Client: The target is a HIT domain-containing protein from Thermofilaceae, and the binder is a nanobody. Where do they meet?

Target sequence: MRDCVFCAIARGEEEAFIIYKDDLLIAFLDKFPVSVGHVLIAPIKHFTNIFDMPEDIIGEAFILAKRVAEAQSRGLGAQGVKILMNNNREAGQEIMHAHIHVIPYGVPRRGRLQLSRDEGEEVARILREALV

Starting nanobody: EVQLVESGGGLVQPGGSLRLSCAASGFTFAIFVMSWVRQAPGKGLEWIGVIFFLGLKKYNPSLKSLVTISRDNSKNTLYLQMNSLRAEDTATYYCARPSIKDGKILYDDMDIWGQGTTVTVSS

Folding the sequences together gives this model.
Amino acid sequence: MRDCVFCAIARGEEEAFIIYKDDLLIAFLDKFPVSVGHVLIAPIKHFTNIFDMPEDIIGEAFILAKRVAEAQSRGLGAQGVKILMNNNREAGQEIMHAHIHVIPYGVPRRGRLQLSRDEGEEVARILREALV
Amino acid sequence: EVQLVESGGGLVQPGGSLRLSCAASGFTFAIFVMSWVRQAPGKGLEWIGVIFFLGLKKYNPSLKSLVTISRDNSKNTLYLQMNSLRAEDTATYYCARPSIKDGKILYDDMDIWGQGTTVTVSS
């Protein structure tokens, strides 16, 4: 497979703070979060952006985004959530593997600084518990 | 109490069709991946397939032409449609929910099982 960091995370070959994983989708913390609990949702299979994602996978991914947003509310106290997808470099996409940002608001901002291991592990634990 | 209750089993003739239902309660059904598994008399468990939140499916390749899994999230119900049944499809059919460990779904480990419903294919 090509050298794609999100593909590597999906294969378990790159470390990530995983919130949810099934055969279609993986959700994990952004390493440079906008806010506490900023999650990325990506398909397991490599697609570049929304234009080459199958429509049925898009649907499954947005249900997972709703589930993550609910966990951010329950577990982290988020009062609002922004869900967005950057498609192509011209719209700010930096990793060319399709992914949805789920960004909680009303929680501490992180300014896109690198997430520490201790914070990442604790936030992921909270979100995994709140998903159920 | 978390429960899965299968129904719709019974006697069916070879070449016939049957639809099994599984009623889920005690958890938010719509946000879980769900599975069907069967066990023929005297044999081990055989995975049939899984269904994702909105109806994407993955099947055991050897059973793909025989079965269709579907779900109705508004009724908390999982379905298994079986067609062109043969004697070797005689089994107890189970509805099950795959386990989750460290956020990861396990397809070879179920944390909730139904009681099963028996399908007998015989002339």
């Amino acid at each position: 497979m090509r050298d794609c960091v999100f593909c590597a995370i999906a294969r378990g070959e790159e470390e990530a703070f995983i919130i949810y994983k099934d055969d279609l989708l993986i959700a994990f913390l952004d390493k440079f979060p906008v806010s506490v609990g900023h999650v990325l949702i990506a398909p397991i299979k490599h697609f570049t952006n929304i234009f080459d994602m199958p429509e049925d996978i898009i649907g499954e991914a947005f249900i997972l985004a709703k589930r993550v947003a609910e966990a951010q509310s329950r577990g982290l106290g988020a009062q609002g959530v922004k869900i967005l997808m950057n498609n192509n470099r011209e719209a700010g996409q930096e990793i060319m593997h399709a992914h949805i940002h789920v960004i909680p608001y009303g929680v501490p901002r992180r300014g896109r600084l690198q997430l520490s291991r201790d914070e990442g592990e604790e936030v992921a634990r909270i979100l995994r518990e709140a998903l159920v | 109490e978390v429960q899965l209750v299968e129904s719709g089993g019974g006697l069916v003739q070879p070449g016939g069709s049957l639809r099994l239902s599984c009623a889920a309660s005690g958890f938010t059904f719509a946000i879980f991946v769900m599975s069907w598994v069967r066990q023929a008399p005297g044999k081990g468990l055989e995975w049939i397939g899984v269904i994702f939140f909105l109806g994407l499916k993955k099947y055991n390749p050897s059973l793909k032409s025989l079965v269709t899994i579907s779900r109705d999230n508004s009724k908390n119900t999982l379905y298994l449609q079986m067609n062109s049944l043969r004697a070797e499809d005689t089994a107890t059919y189970y509805c099950a929910r795959p386990s989750i460990k460290d956020g990861k779904i396990l397809y070879d480990d179920m944390d909730i099982w139904g009681q099963g419903t028996t399908v007998t294919v015989s002339s």

Consultant: The site spans the target's I18 to L25, a stretch of strand and loop, and a helical face from D56 to E70, with R128 and V132 nearby. Numbering is sequential along each chain, with no antibody scheme. All structures and binding effects here are predictions, and experiments might show something different.

Client: What does the nanobody mutant G103→V/I105→Q do?

Consultant: Predicted binding is greatly reduced. Both original CDR3 residues form backbone hydrogen bonds with target K21, and I105 rests against target Y20 and D22. The mutant has no reliable placement. Valine may strain the loop, or glutamine may be too polar beside the tyrosine ring.

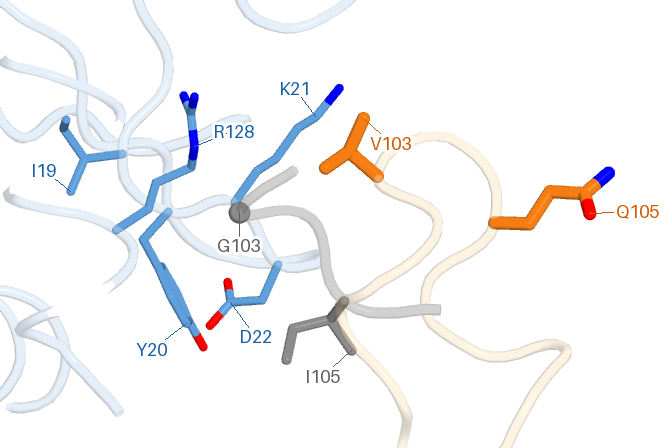
G103→V/I105→Q overlaid on the earlier pose near target Y20, K21 and D22, with old side chains gray, new ones orange and target residues blue. The close-ups each come from a single predicted structure, whose polar contacts are dashed; the text follows the consensus of the predictions, so the two can differ.

Client: And L54→Y/I105→S?

Consultant: Computed binding goes down sharply. In CDR2, L54 lies against target G59 and I63. Tyrosine may be too bulky there, while serine offers target Y20 little nonpolar surface, but without a dependable pose neither can be singled out.

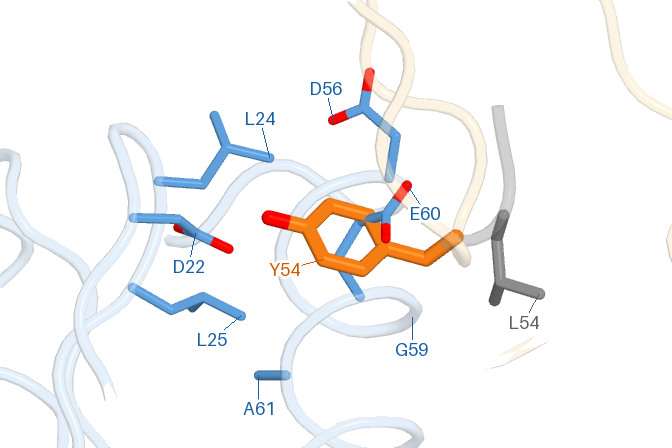
L54→Y overlaid on the earlier pose near target D56, G59 and E60.

Client: What about I31→F/Y107→L?

Consultant: Predicted binding is improved, and this becomes the parent sequence for what follows. In CDR1, I31 contacts only target R67. Phenylalanine keeps that backbone hydrogen bond and spreads across target I63, K66, R67 and E70, while binder F32 also meets R67. L107 loses tyrosine's hydrogen bond to the target D23 backbone. Broader helix coverage plausibly outweighs that loss, though the substitutions come together.

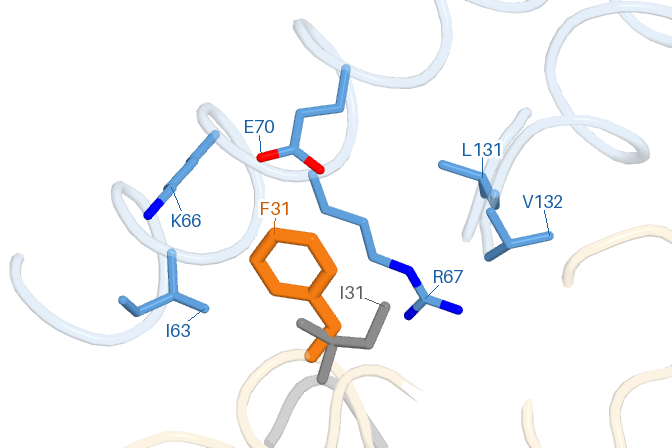
I31→F beside target I63, K66, R67 and E70.

Client: How does L54→V/K58→L fare on that parent?

Consultant: The predicted effect is strongly negative, and no trustworthy complex emerges. Valine has less reach than leucine toward target G59 and I63, and replacing binder K58 removes the charge behind its salt bridge with target D23. Either could matter.

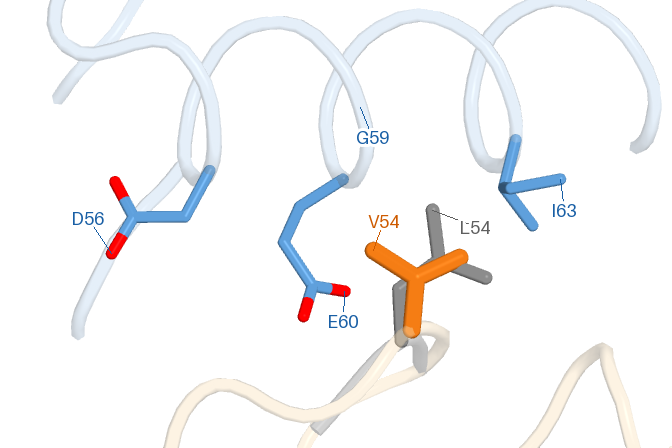
L54→V beside target G59, E60 and I63.

Client: And T28→V/L56→H?

Consultant: Computed binding drops steeply, leaving the pose uncertain. Binder T28 has no consistent contact, whereas L56 nestles against target L24, D56 and E60. That makes the more polar histidine the likelier cause.

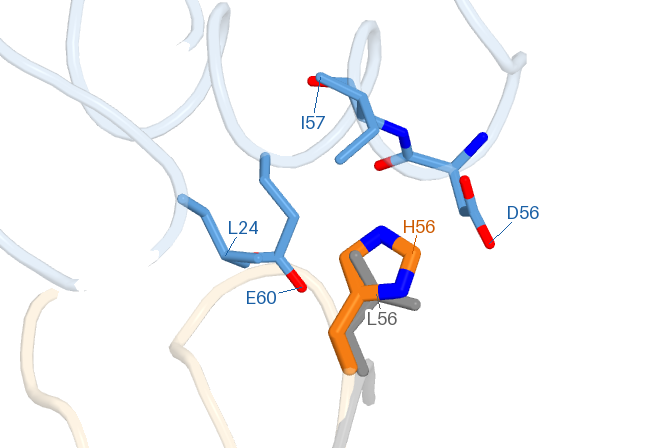
L56→H overlaid on the parent's pose near target L24, D56 and E60.

Client: What happens with T28→F/G103→I?

Consultant: Predicted binding is much reduced, with no convincing placement. As in the first mutant, a branched residue replaces the glycine that pairs with target K21. Loop strain is a reasonable suspicion, although F28 may contribute.

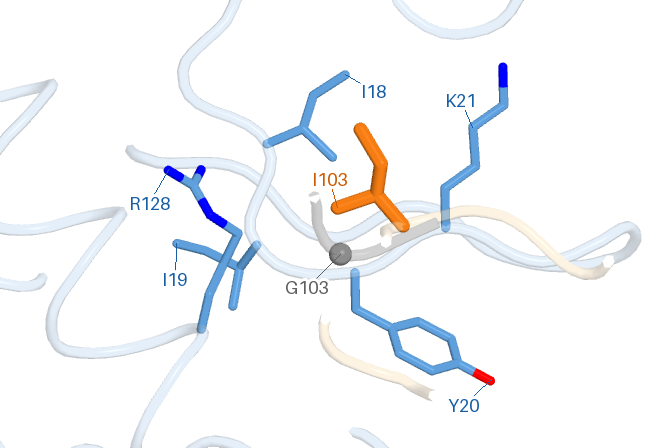
G103→I beside target I18, K21 and R128.

Client: What does L54→N do alone?

Consultant: It has a large negative effect on predicted binding. Leucine covers target G59 and I63 while its backbone bonds to target E60. The mutant cannot be placed reliably, suggesting that a polar amide of similar size is a poor match for this nonpolar patch.

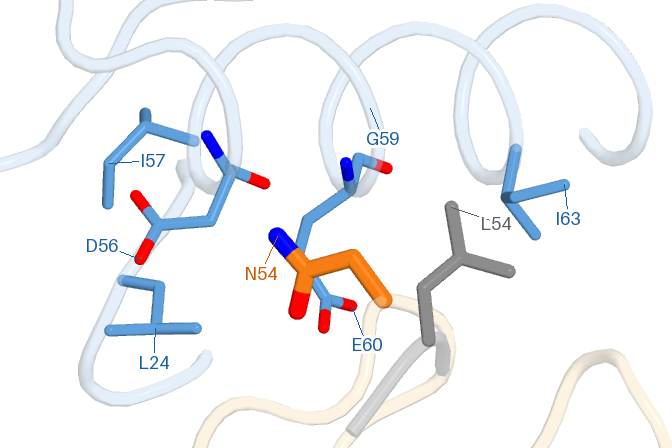
L54→N overlaid on the parent's pose near target G59, E60 and I63.

Client: And F53→D/D102→Y?

Consultant: Computed binding falls a long way, and the pose is unresolved. Binder F53 sits among target Y20, E60, I63 and L64, while binder D102 only grazes target I18 and R128. Trading the ring for a negative charge near E60 is probably the greater problem.

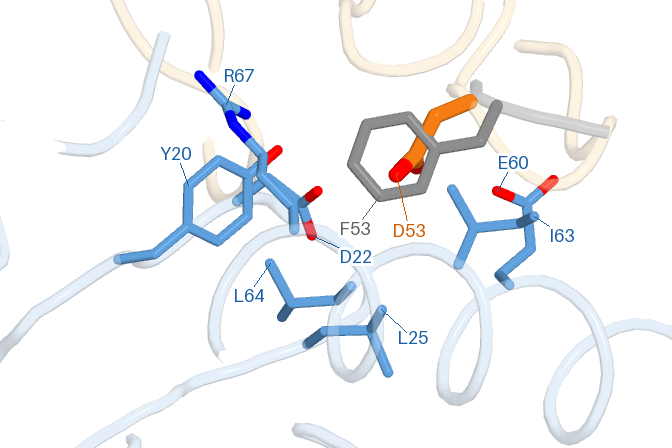
F53→D overlaid on the parent's pose near target Y20, E60, I63 and L64.

Client: How about F53→P/I105→T?

Consultant: Predicted binding is reduced. Of the ring's contacts, proline retains only target I63, and the backbone hydrogen bond to target E60 disappears. T105 keeps its pairing with target K21 and adds a hydrogen bond to target Y20, and binder L107 settles against target D23. Those gains apparently fail to cover the losses.

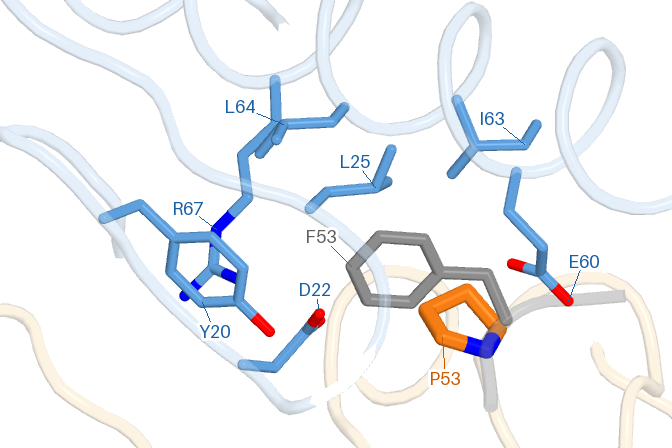
F53→P beside target Y20, E60, I63 and L64.

Client: What about F31→I/F53→Y?

Consultant: The predicted effect is heavily negative, with no credible bound arrangement. Isoleucine gives up the ring spanning target I63 to E70, and tyrosine adds a hydroxyl that may fit poorly near target Y20 and L64. The pair does not show whether tyrosine alone is tolerated.

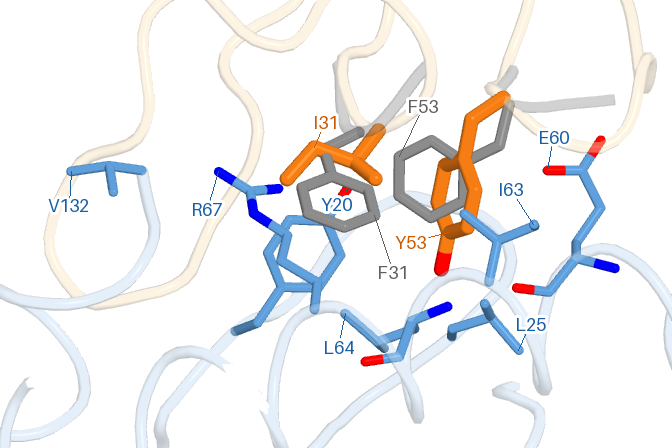
F31→I/F53→Y overlaid on the parent's pose near target Y20, I63, L64 and R67.

Client: And I105→V?

Consultant: Computed binding goes up, so V105 joins the parent sequence. Like isoleucine, valine touches target Y20 and D22 and pairs with the K21 backbone. Binder K104 actually loses its packing against K21, so the contacts do not explain the gain.

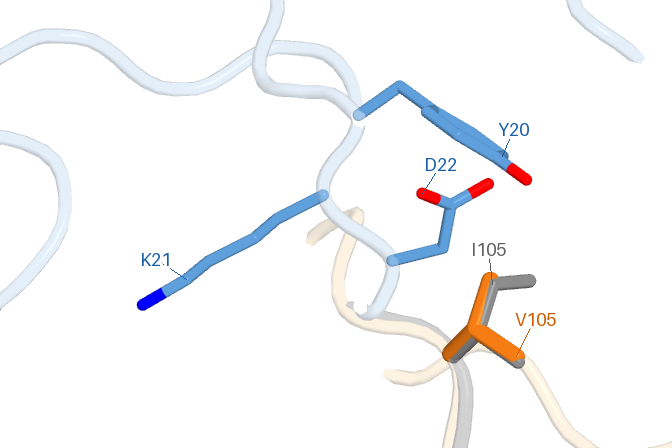
I105→V beside target Y20, K21 and D22.

Client: What does F32→Y/L54→G give?

Consultant: Predicted binding goes down. F32 leans on target R67, whereas Y32 merely brushes target V132. G54 preserves the backbone bond to target E60 but has no side chain to cover G59 and I63. Both positions lose packing, so both may contribute.

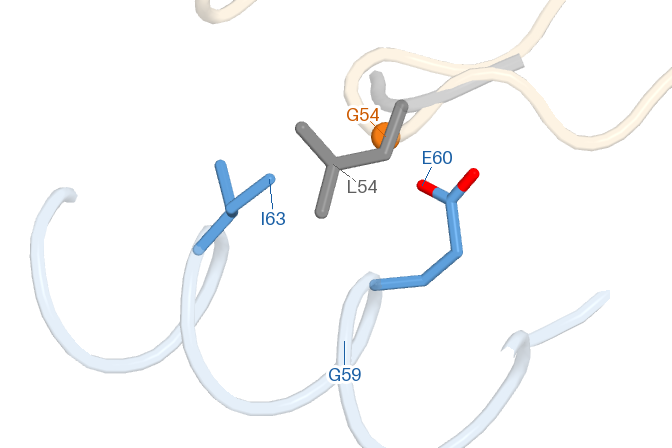
L54→G beside target G59, E60 and I63.

Client: And F31→W/L54→N?

Consultant: Computed binding is greatly reduced, and no clear pose remains. Both parent residues lie on the target helix around I63. Since L54→N is already very damaging alone, this says little about tryptophan.

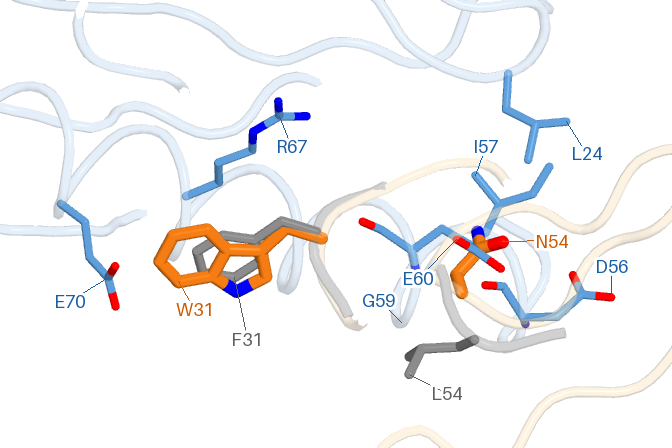
F31→W/L54→N overlaid on the parent's pose near target G59, E60, R67 and E70.

Client: What about K58→P?

Consultant: The predicted effect is strongly negative. Lysine lies against target D23 and forms a salt bridge with it, while the mutant has no dependable placement. Proline removes the charge and also constrains the backbone, so the loss may reflect more than the bridge.

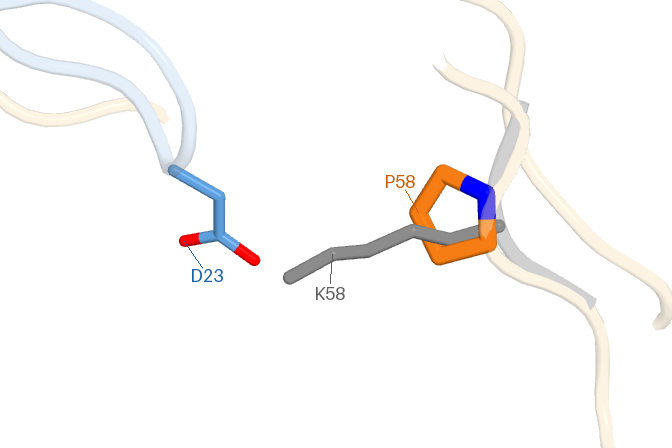
K58→P overlaid on the parent's pose near target D23.

Client: How does G103→E do?

Consultant: Computed binding goes down sharply. Glutamate keeps glycine's backbone bond to target K21, adds packing with target I18, I19 and R128, and forms a salt bridge with R128, while binder F52 loses contact with target D23. These contacts hardly explain so large a fall. The loop may need a backbone shape that favors glycine, which would also fit the valine and isoleucine mutants.

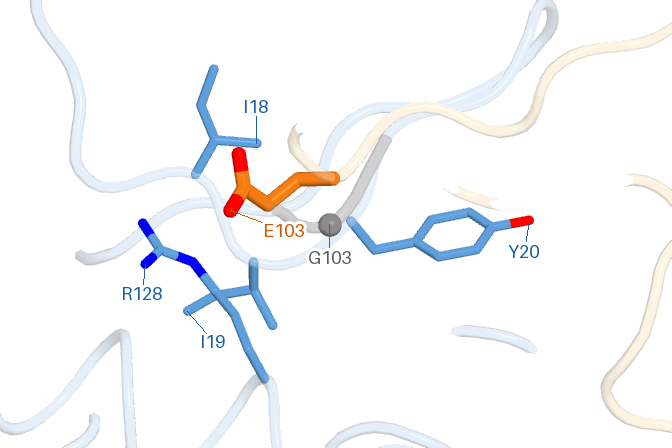
G103→E beside target I18, I19 and R128.

Client: And A30→V/K104→I?

Consultant: Predicted binding is improved, and both substitutions enter the parent sequence. A30 only skims target I63, and K104 scarcely reaches target K21. Now V30 rests on I63, I104 lies against target I18 and K21, and binder F32 gains target V132. Added nonpolar contact probably helps, though neither substitution can take sole credit.

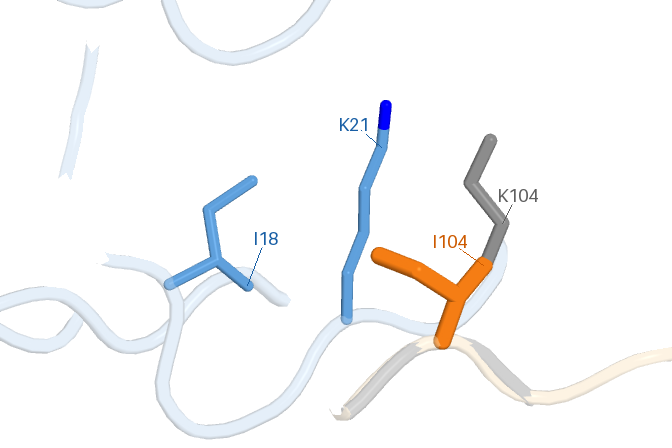
K104→I beside target I18 and K21.

Client: What happens with F31→I/V105→I?

Consultant: Computed binding falls steeply. I31 holds only target R67, giving up I63, K66 and E70, while I105 has the same partners as valine. Binder V30 also loses target I63, and binder I104 loses target I18 and K21. The two positions may therefore help seat their neighbors.

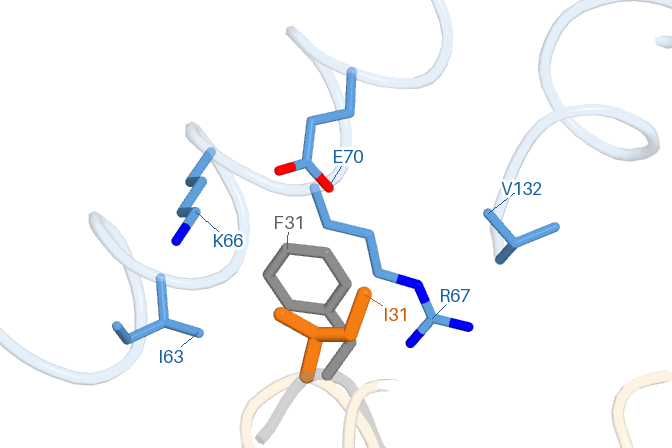
F31→I beside target I63, K66, R67 and E70.

Client: And L56→N/I104→R?

Consultant: Predicted binding is much reduced, without a reliable pose. Binder L56 contacts target L24, D56, I57 and E60, and binder I104 covers target I18 and K21. Both replacements are polar, and arginine may also be repelled by K21, but their effects cannot be separated.

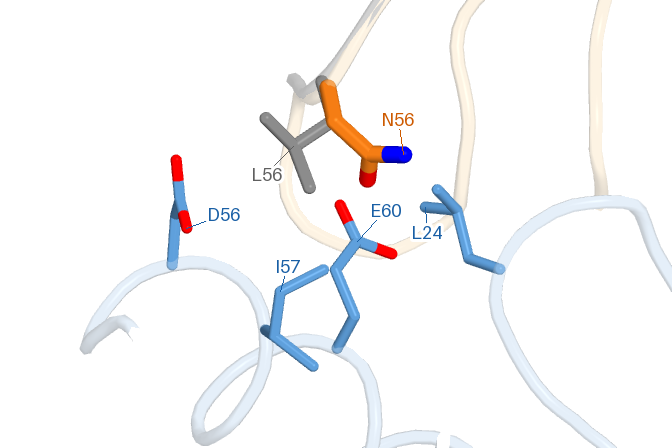
L56→N overlaid on the parent's pose near target L24, D56, I57 and E60.

Client: Which sequence comes out best overall?

Consultant: The one carrying A30→V/I31→F/K104→I/I105→V/Y107→L. Its predicted binding is greatly improved over the start, and its interface is modelled with confidence.

Final nanobody: EVQLVESGGGLVQPGGSLRLSCAASGFTFVFFVMSWVRQAPGKGLEWIGVIFFLGLKKYNPSLKSLVTISRDNSKNTLYLQMNSLRAEDTATYYCARPSIKDGIVLLDDMDIWGQGTTVTVSS

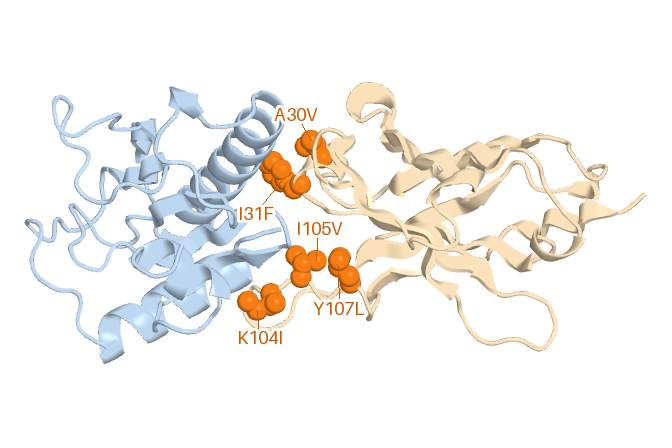
The whole final complex, with the target pale blue, the binder pale orange and side chains that differ from the start as orange spheres.

Client: So what does this target want from a binder?

Consultant: The predictions favor nonpolar coverage of the target helix around I63, using aromatic rings at binder F31 and F53 and aliphatic side chains at V30, L54 and L56. Binder F32 extends that cover to target R67 and V132. The CDR2 backbone hydrogen-bonds to target E60, binder F52 covers target D22 to L24, and the positive binder K58 meets target D23.

Along the target strand, they favor backbone pairing with K21 through binder G103 and a compact, nonpolar V105, with hydrophobic I104 between them.

They disfavor a polar residue at binder position 54, proline at 58 and replacing G103, even when the new side chain adds contacts. On the less direct evidence of paired substitutions, they also disfavor losing the rings at 31 and 53, changing the size of L54, and making position 56 polar.